# Reading an antibody interface with a DUF1636 protein

The target is a DUF1636 domain-containing protein from Alphaproteobacteria, possibly a single domain of it: MTAACMQGCTRSVALSVRAPGKMAYLFGETGIADVVDIVTFIEMYSASPDGDLADARPLGQLRFKAIARIPA

The starting binder is an antibody Fv, numbered sequentially along each chain: VH: QVQLQQSGAELVRPGTSVKVSCKASGYDITDYNHQWIKQRPGQGLEWIGVIILVMGDTDYNANFKGKATLTADKSSSIVYMQLSSLTSDDSAVYFCARLGGPAAGYLGYWGQGTTLTVSS VL: DVVMTQTPLSLPVSLGDQASISCSSSQSLLDDHGNNKLHWYLQKPGQSPKLLIYKASNRESGVPDRFSGSGSGTYFTLKISRVEAEDLGVYFCSQSLRYPLTFGGGTKLEIK

This is the structural model for those sequences.
Amino acid sequence: MTAACMQGCTRSVALSVRAPGKMAYLFGETGIADVVDIVTFIEMYSASPDGDLADARPLGQLRFKAIARIPA
Amino acid sequence: QVQLQQSGAELVRPGTSVKVSCKASGYDITDYNHQWIKQRPGQGLEWIGVIILVMGDTDYNANFKGKATLTADKSSSIVYMQLSSLTSDDSAVYFCARLGGPAAGYLGYWGQGTTLTVSS
Amino acid sequence: DVVMTQTPLSLPVSLGDQASISCSSSQSLLDDHGNNKLHWYLQKPGQSPKLLIYKASNRESGVPDRFSGSGSGTYFTLKISRVEAEDLGVYFCSQSLRYPLTFGGGTKLEIK
């Protein structure tokens, strides 16, 4: 599993998360205020066999920053 | 050009449901969040909720949980809002709106509004 | 929820006057990137709201330069340098730092 911040997580315009055989996600305008929710996302994503998240409510404010979902 | 065309005015009785449509053109609706806004006559604006098509998710203002349900038909480029158990307090103009850009929080495009009147 | 407070509620003017509308928030609207997540809309009579200013000071395309936004953190101002008849209506501020999105109560710009 790979999680990448363009320009660093505290200054990130985008966050990309991907793993082999799993759906990839792109979030925009992420920052320090999102760190707890990003950790939650990575935990849920790691536990998901196909990377699809059945219930995004635990992601809090991060949900509203989703830009793209890319099939494996 | 980006356009949001809402369904026409509704006159309904208390206790019923209504489904308002918002037909989008000029863009792919799966690329943006779509918001719904309530405005009572002569009053301010109240956020109802958002459909987050990228995540397959919705979220609602606490005042509208159980009242509003947001859905979409991606093939037709339509987003919907259903309001249930209607009362006179639901009489208002309802707007759909799209963000000005991905992950933006400002509402760059607005539908023309749908007037709902709930009367006995 | 972030509470947005607008003043004044009604702003009577003569055409050609300068107008100033204030908006305050219960918490800072400044994000980690230095952007203020505060936006201004105008609703003309019988119309839907229209975006004027986004992120405190950026004019939307097609908005005349007599409109200017300023402020940071918890206090913001919209100014109109010379009011024209087409500027009449209700102005709303809105925040987008945290959902739910919230709006100020509106300021009606009207002729004296």

Heavy-chain CDR-H2 lies against the target's helical R63 and F64 and the stretch from A66 to A68, while CDR-H3 reaches I67. Light-chain CDR-L1 meets the target around S12 and from E29 to A33, and CDR-L3 sits by Q61 and F64.

All structures and binding outcomes here are computed predictions, not measurements. Each trial is compared with the parent sequence, the best design up to that point.

## Trial 1: Heavy-chain P102→Y and light-chain R98→K

Heavy-chain P102 rests against target I67, and light-chain R98 against target Q61. One would expect this variant to bind more weakly than the parent sequence. The model cannot place it reliably on the target, so there are no contacts to explain the loss or pin it on either replacement.

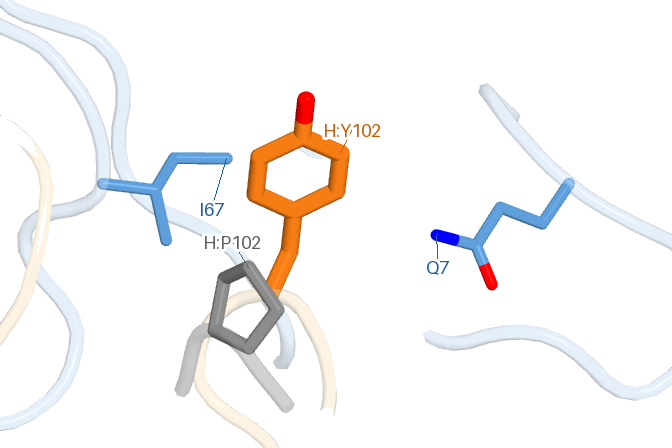
Heavy-chain P102→Y near target Q7 and I67, with the old side chain gray, the new one orange and target residues blue. These views use one predicted model apiece and draw its polar contacts as dashes; the discussion ignores those that don't recur across predictions.

## Trial 2: Heavy-chain V54→I and light-chain H33→N

Heavy-chain V54 lies along target A66, I67 and A68. Light-chain H33 touches target R11 and S12 and hydrogen-bonds to the backbone of S12 and T30. The variant shows improved predicted binding and becomes the parent sequence.

Heavy-chain I54 keeps the packing and adds a backbone hydrogen bond to target R69. Light-chain N33 retains the S12 contact and T30 bond, and light-chain K55 gains a salt bridge with target E29. Either replacement could be responsible.

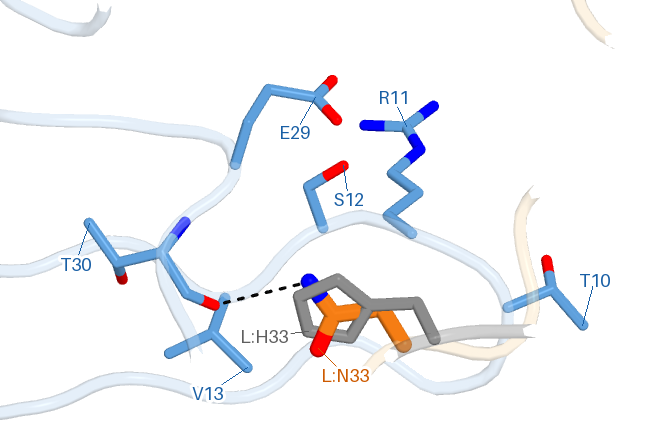
Light-chain H33→N among target R11, S12, V13, E29 and T30.

## Trial 3: Heavy-chain L53→P

Heavy-chain L53, in CDR-H2, has no lasting contact with the target. Following L53→P, the binder is predicted to bind about as strongly as before, so leucine stays. Proline makes no contact either, but its neighbors adjust: heavy-chain M55 reaches target F27, while heavy-chain I54 loses its bond to target R69.

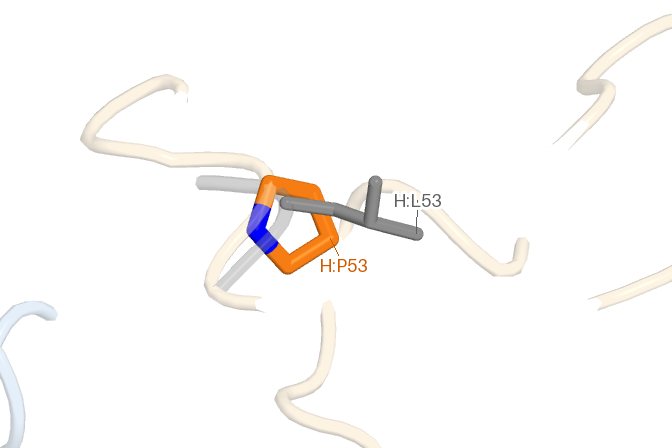
Heavy-chain L53→P, with no target residue close enough to draw.

## Trial 4: Light-chain D32→E

Light-chain D32 sits against target G31 and I32 and hydrogen-bonds to the backbone of I32 and A33, where a helix begins. The predicted outcome of D32→E is a loss of binding. Glutamate keeps those interactions and also packs against A33, so the contacts do not explain the drop. The shorter aspartate may cap the helix with less strain.

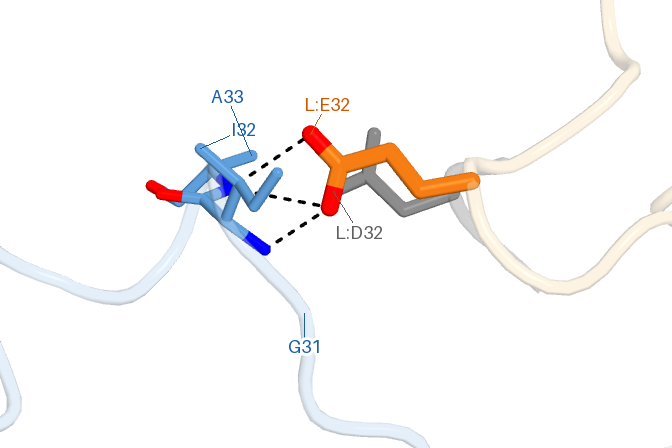
Light-chain D32→E beside target G31, I32 and A33.

## Trial 5: Heavy-chain I54→A

Heavy-chain I54 covers target A66 through A68 and bonds through its backbone to R69. I54→A probably impairs binding, according to the model. Alanine touches the same stretch but loses the bond, and heavy-chain K74 now sits near the like-charged target R69. Since that bond also disappears in trial 3 without a predicted cost, reduced hydrophobic coverage may matter more.

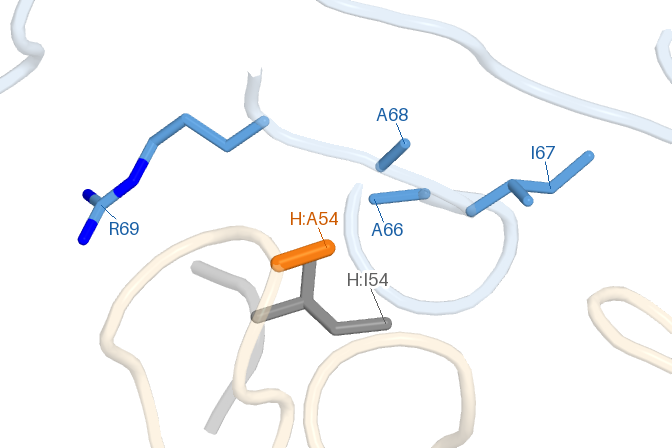
Heavy-chain I54→A against target A66, I67, A68 and R69.

## Trial 6: Heavy-chain G56→R

Heavy-chain G56 has no side chain and no persistent target contact. Assuming the binder acquires G56→R, the complex is predicted to be more stable, and this variant becomes the parent sequence.

Arginine forms a salt bridge with target D52, hydrogen-bonds to the backbone of target L53 and lies against target R69. Its reach and polar tip apparently outweigh the repulsion from R69's positive charge.

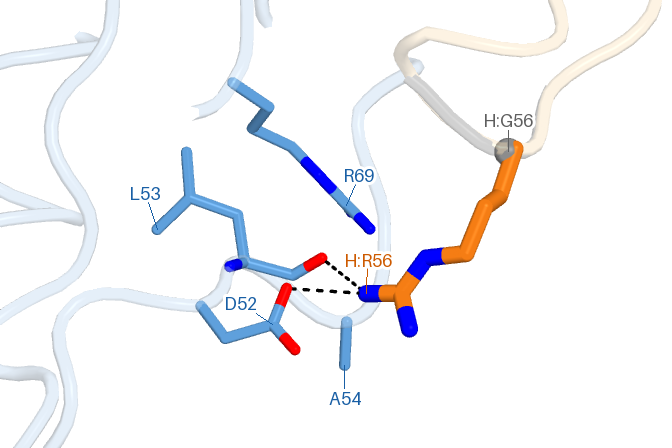
Heavy-chain G56→R near target D52, L53, A54 and R69.

## Trial 7: Heavy-chain V50→L and R56→I

Heavy-chain V50 touches target F64, while heavy-chain R56 engages target D52, L53 and R69. One would expect this variant to bind far more weakly than the parent sequence. Leucine still meets F64, but isoleucine keeps only the R69 contact. Losing the salt bridge and hydrogen bond is a plausible cause, though the larger residue at heavy-chain 50 may contribute.

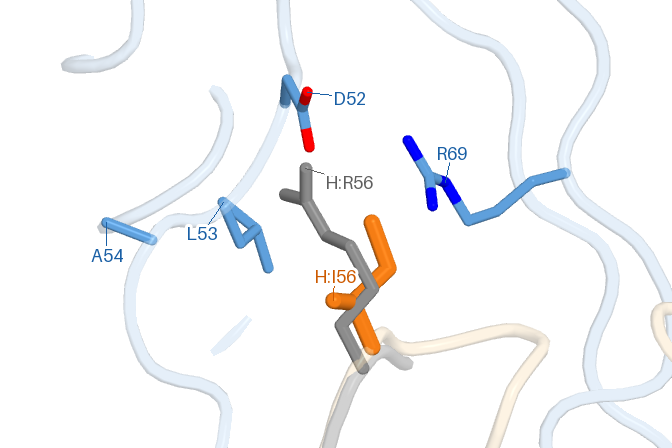
Heavy-chain R56→I near target D52, L53, A54 and R69.

## Trial 8: Heavy-chain D59→L

Heavy-chain D59 lies against target R63 and F64 and forms a salt bridge with R63. The D59→L variant shows sharply reduced predicted binding. Leucine retains only F64, and heavy-chain I54 slips off target A68. Even beside an aromatic ring, this position seems to need a partner for the arginine more than extra hydrophobic surface.

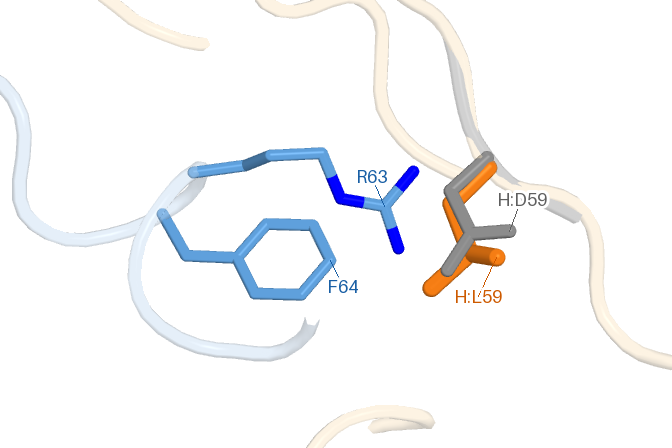
Heavy-chain D59→L beside target R63 and F64.

## Trial 9: Heavy-chain M55→E and light-chain R98→W

Heavy-chain M55 nestles among target Y25, A56 and A66, and light-chain R98 touches target Q61. Following both replacements, the binder is predicted to bind much more weakly. No reliable bound arrangement emerges. Putting a charge into methionine's largely nonpolar surroundings could be costly, but the bulky tryptophan is also a suspect.

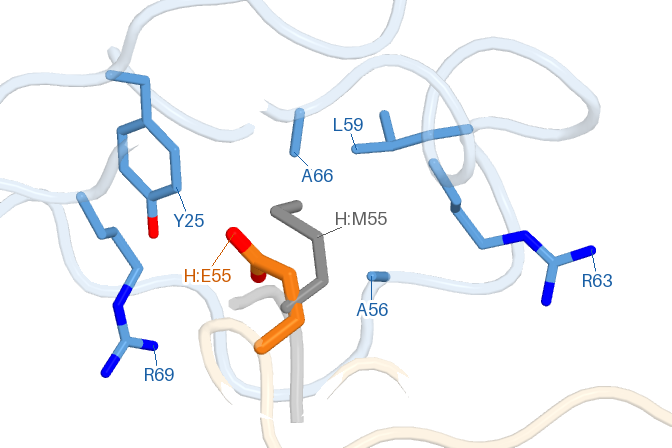
Heavy-chain M55→E, laid onto the earlier design's pose, near target Y25, A56, L59, R63, A66 and R69.

## Trial 10: Light-chain Y99→Q

Light-chain Y99 packs against target F64, and its backbone hydrogen-bonds to target Q61. The predicted outcome of Y99→Q is a large loss of binding. Glutamine preserves both interactions, although neighboring light-chain R98 loses touch with Q61. A flexible amide is probably a poor substitute for a broad aromatic ring against phenylalanine.

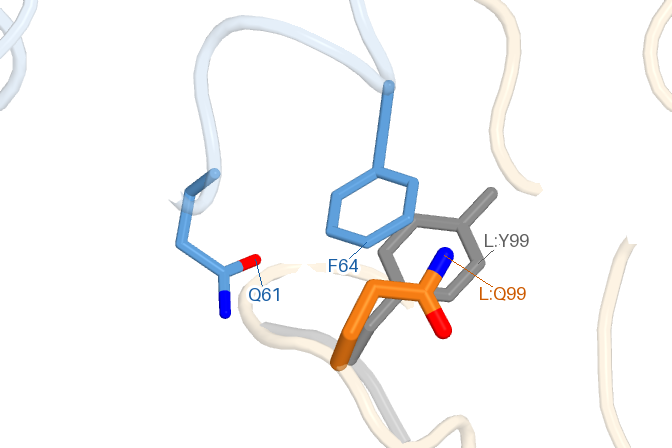
Light-chain Y99→Q beside target Q61 and F64.

## Trial 11: Light-chain D32→F

Light-chain D32 still touches target G31 and I32 and bonds to the backbone of I32 and A33. D32→F probably weakens binding, the model suggests. Phenylalanine rests on I32 and A33 but cannot make those hydrogen bonds. Together with trial 4, this suggests that both length and polarity matter here.

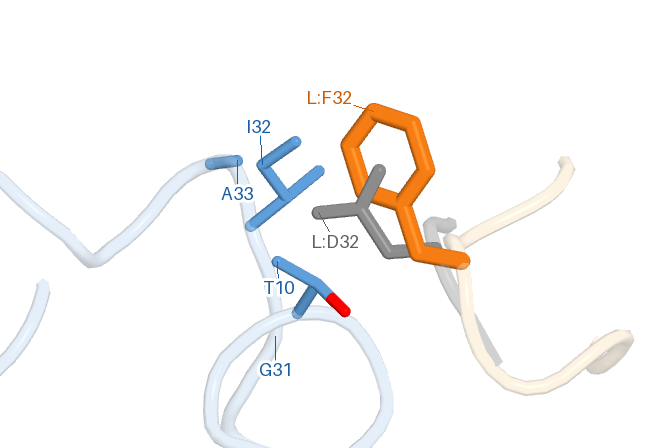
Light-chain D32→F near target T10, G31, I32 and A33.

## Trial 12: Light-chain D32→E with heavy-chain R56 present

Glutamate again replaces the aspartate that bonds to target I32 and A33, now in a parent sequence carrying heavy-chain R56. Assuming the binder acquires D32→E, the complex is expected to be less stable. This time glutamate only grazes A33 and the hydrogen bonds vanish. Its placement differs from trial 4, but both outcomes point toward the shorter acid.

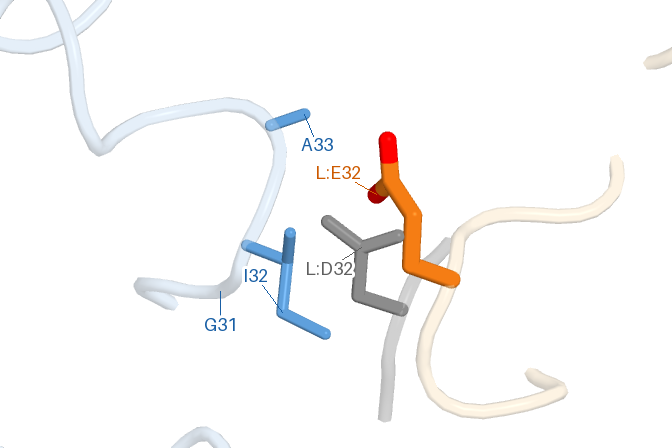
Light-chain D32→E near target G31, I32 and A33.

## Trial 13: Heavy-chain L99→D and light-chain E60→A

Neither heavy-chain L99, in CDR-H3, nor light-chain E60, in CDR-L2, holds a contact with the target. One would expect this variant to bind more tightly, and it becomes the parent sequence.

The new residues make no steady contacts either, and heavy-chain A103 loses its contacts with target G28 and I67. The contacts therefore do not explain the gain. An indirect effect on loop shape is possible, from either replacement or both.

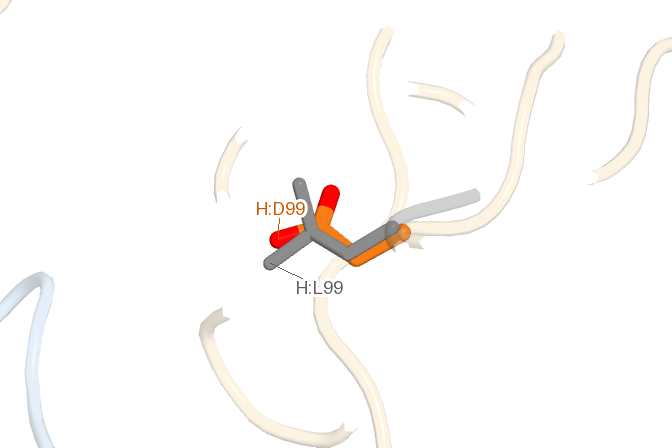
Heavy-chain L99→D, with no target residue close enough to draw.

## Trial 14: Heavy-chain A103→F and light-chain N35→G

Heavy-chain A103 now rests against target K65, while light-chain N35 just brushes target S12 and E29. The variant shows greatly reduced predicted binding. Phenylalanine spreads across target G28, E29, K65 and I67, and glycine makes no lasting contact. The ring may crowd the interface, or glycine may loosen CDR-L1.

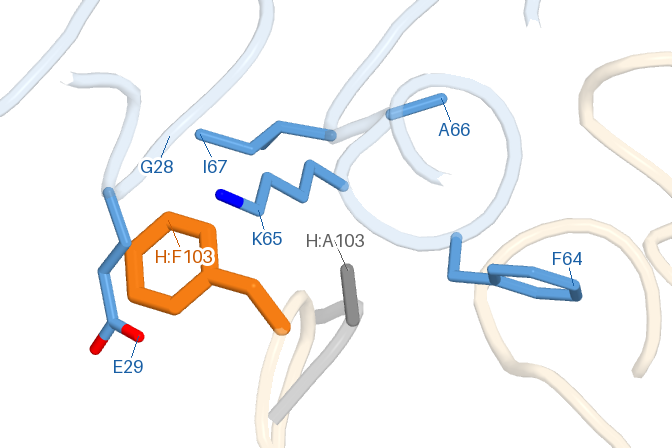
Heavy-chain A103→F among target G28, E29, F64, K65, A66 and I67.

## Trial 15: Heavy-chain A103→R

Heavy-chain A103, in contact with target K65, is now replaced on its own. Following A103→R, the binder is predicted to bind far more weakly. Arginine lies along target K65 through I67 and hydrogen-bonds to the backbone of A66 and I67. Both large residues tried here add contacts yet appear in weaker predictions, suggesting there is little room to spare.

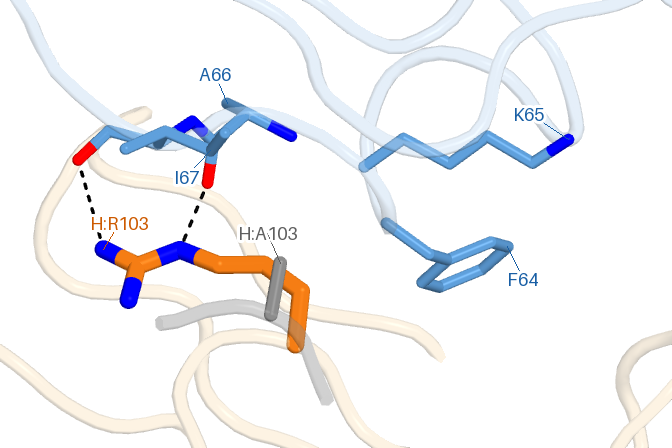
Heavy-chain A103→R beside target F64, K65, A66 and I67.

## Trial 16: Heavy-chain T58→E

Heavy-chain T58 only skims target R63. The predicted outcome of T58→E is no real change in binding, and threonine stays. Glutamate remains just as peripheral and forms no salt bridge, presumably because it is poorly placed to reach the arginine.

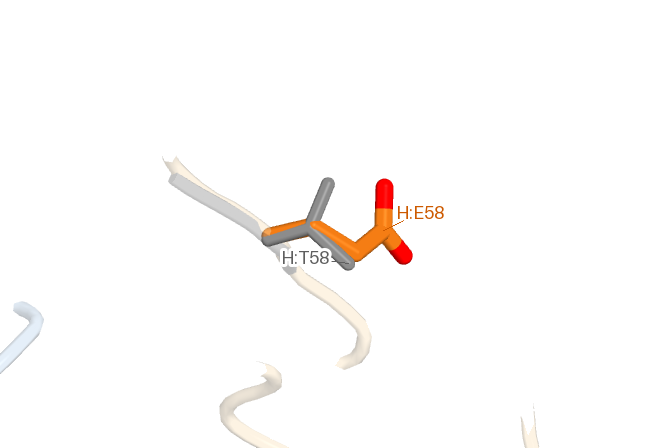
Heavy-chain T58→E, with no target residue close enough to draw.

## Trial 17: Heavy-chain D57→N

Heavy-chain D57 touches target A56 and forms a salt bridge with target R63. D57→N probably makes little difference to predicted binding, so aspartate stays. Asparagine keeps the A56 contact and hydrogen-bonds to R63, as does the backbone of heavy-chain T58. A neutral polar group seems sufficient here, perhaps because heavy-chain D59 still supplies a negative charge.

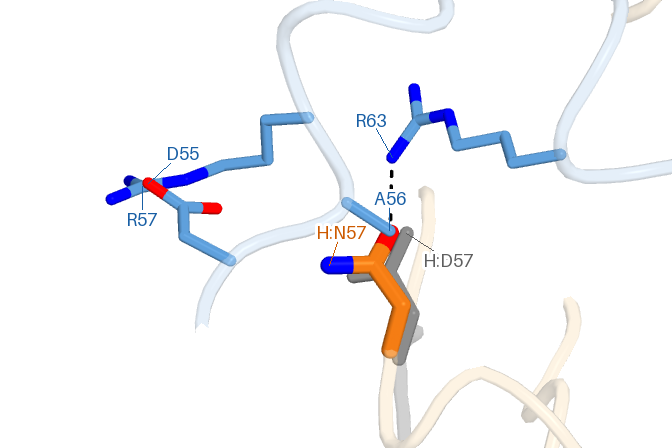
Heavy-chain D57→N near target D55, A56, R57 and R63.

## Trial 18: Heavy-chain I52→F and R56→M

Heavy-chain I52 lies against target R63 and F64, and heavy-chain R56 engages target D52, L53 and R69. Assuming the binder acquires both replacements, the complex is predicted to be much less stable.

Phenylalanine keeps isoleucine's contacts, but methionine retains only R69. Heavy-chain M55 and D57 both leave target A56, and that aspartate ends up near the like-charged target D55. Lost polar interactions and crowding by the ring could each contribute.

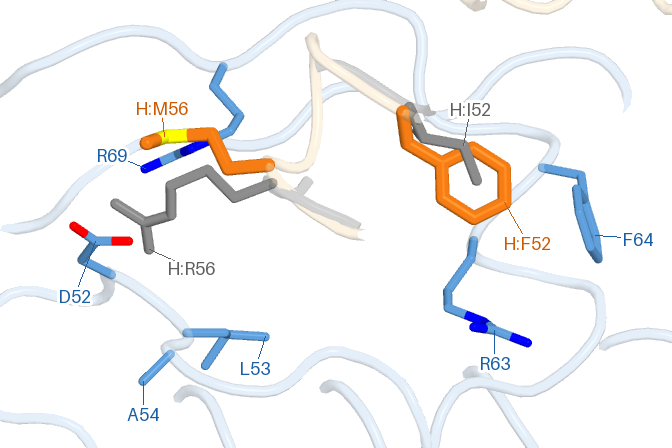
Heavy-chain R56→M and I52→F near target D52, L53, A54, R63, F64 and R69.

## The final design

The best design comes from trial 13 and is predicted to bind far better than the start, with a confidently modelled interface. It carries heavy-chain V54→I, G56→R and L99→D, plus light-chain H33→N and E60→A.

Its sequence is: VH: QVQLQQSGAELVRPGTSVKVSCKASGYDITDYNHQWIKQRPGQGLEWIGVIILIMRDTDYNANFKGKATLTADKSSSIVYMQLSSLTSDDSAVYFCARDGGPAAGYLGYWGQGTTLTVSS VL: DVVMTQTPLSLPVSLGDQASISCSSSQSLLDDNGNNKLHWYLQKPGQSPKLLIYKASNRASGVPDRFSGSGSGTYFTLKISRVEAEDLGVYFCSQSLRYPLTFGGGTKLEIK

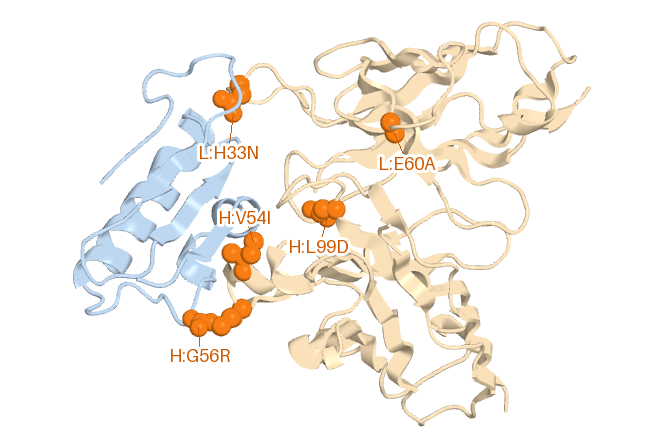
The whole final complex, with the target pale blue, the binder pale orange and side chains that differ from the start shown as orange spheres.

## What this target wants

The predictions favor a CDR-H2 that combines hydrophobic packing with well-placed charges. Heavy-chain 54 suits a branched hydrophobic residue along target A66 to A68, heavy-chain 56 an arginine reaching target D52, and heavy-chain 59 an aspartate paired with target R63. Heavy-chain 57 accepts either aspartate or asparagine. Heavy-chain V50, I52 and M55 supply further packing, though they are only tested in paired replacements.

On the light chain, the predictions favor tyrosine at 99 against target F64 and a short acid at 32 for the backbone of target I32 and A33. Light-chain N33 bonds to the nearby target loop, while light-chain K37 and K55 pair with target E29.

They disfavor bulk at heavy-chain 103, alanine at heavy-chain 54, a longer or aromatic residue at light-chain 32, and hydrophobic substitutes for the charges at heavy-chain 56 and 59. In these models, a side chain's fit and chemistry count for more than how many target residues it touches.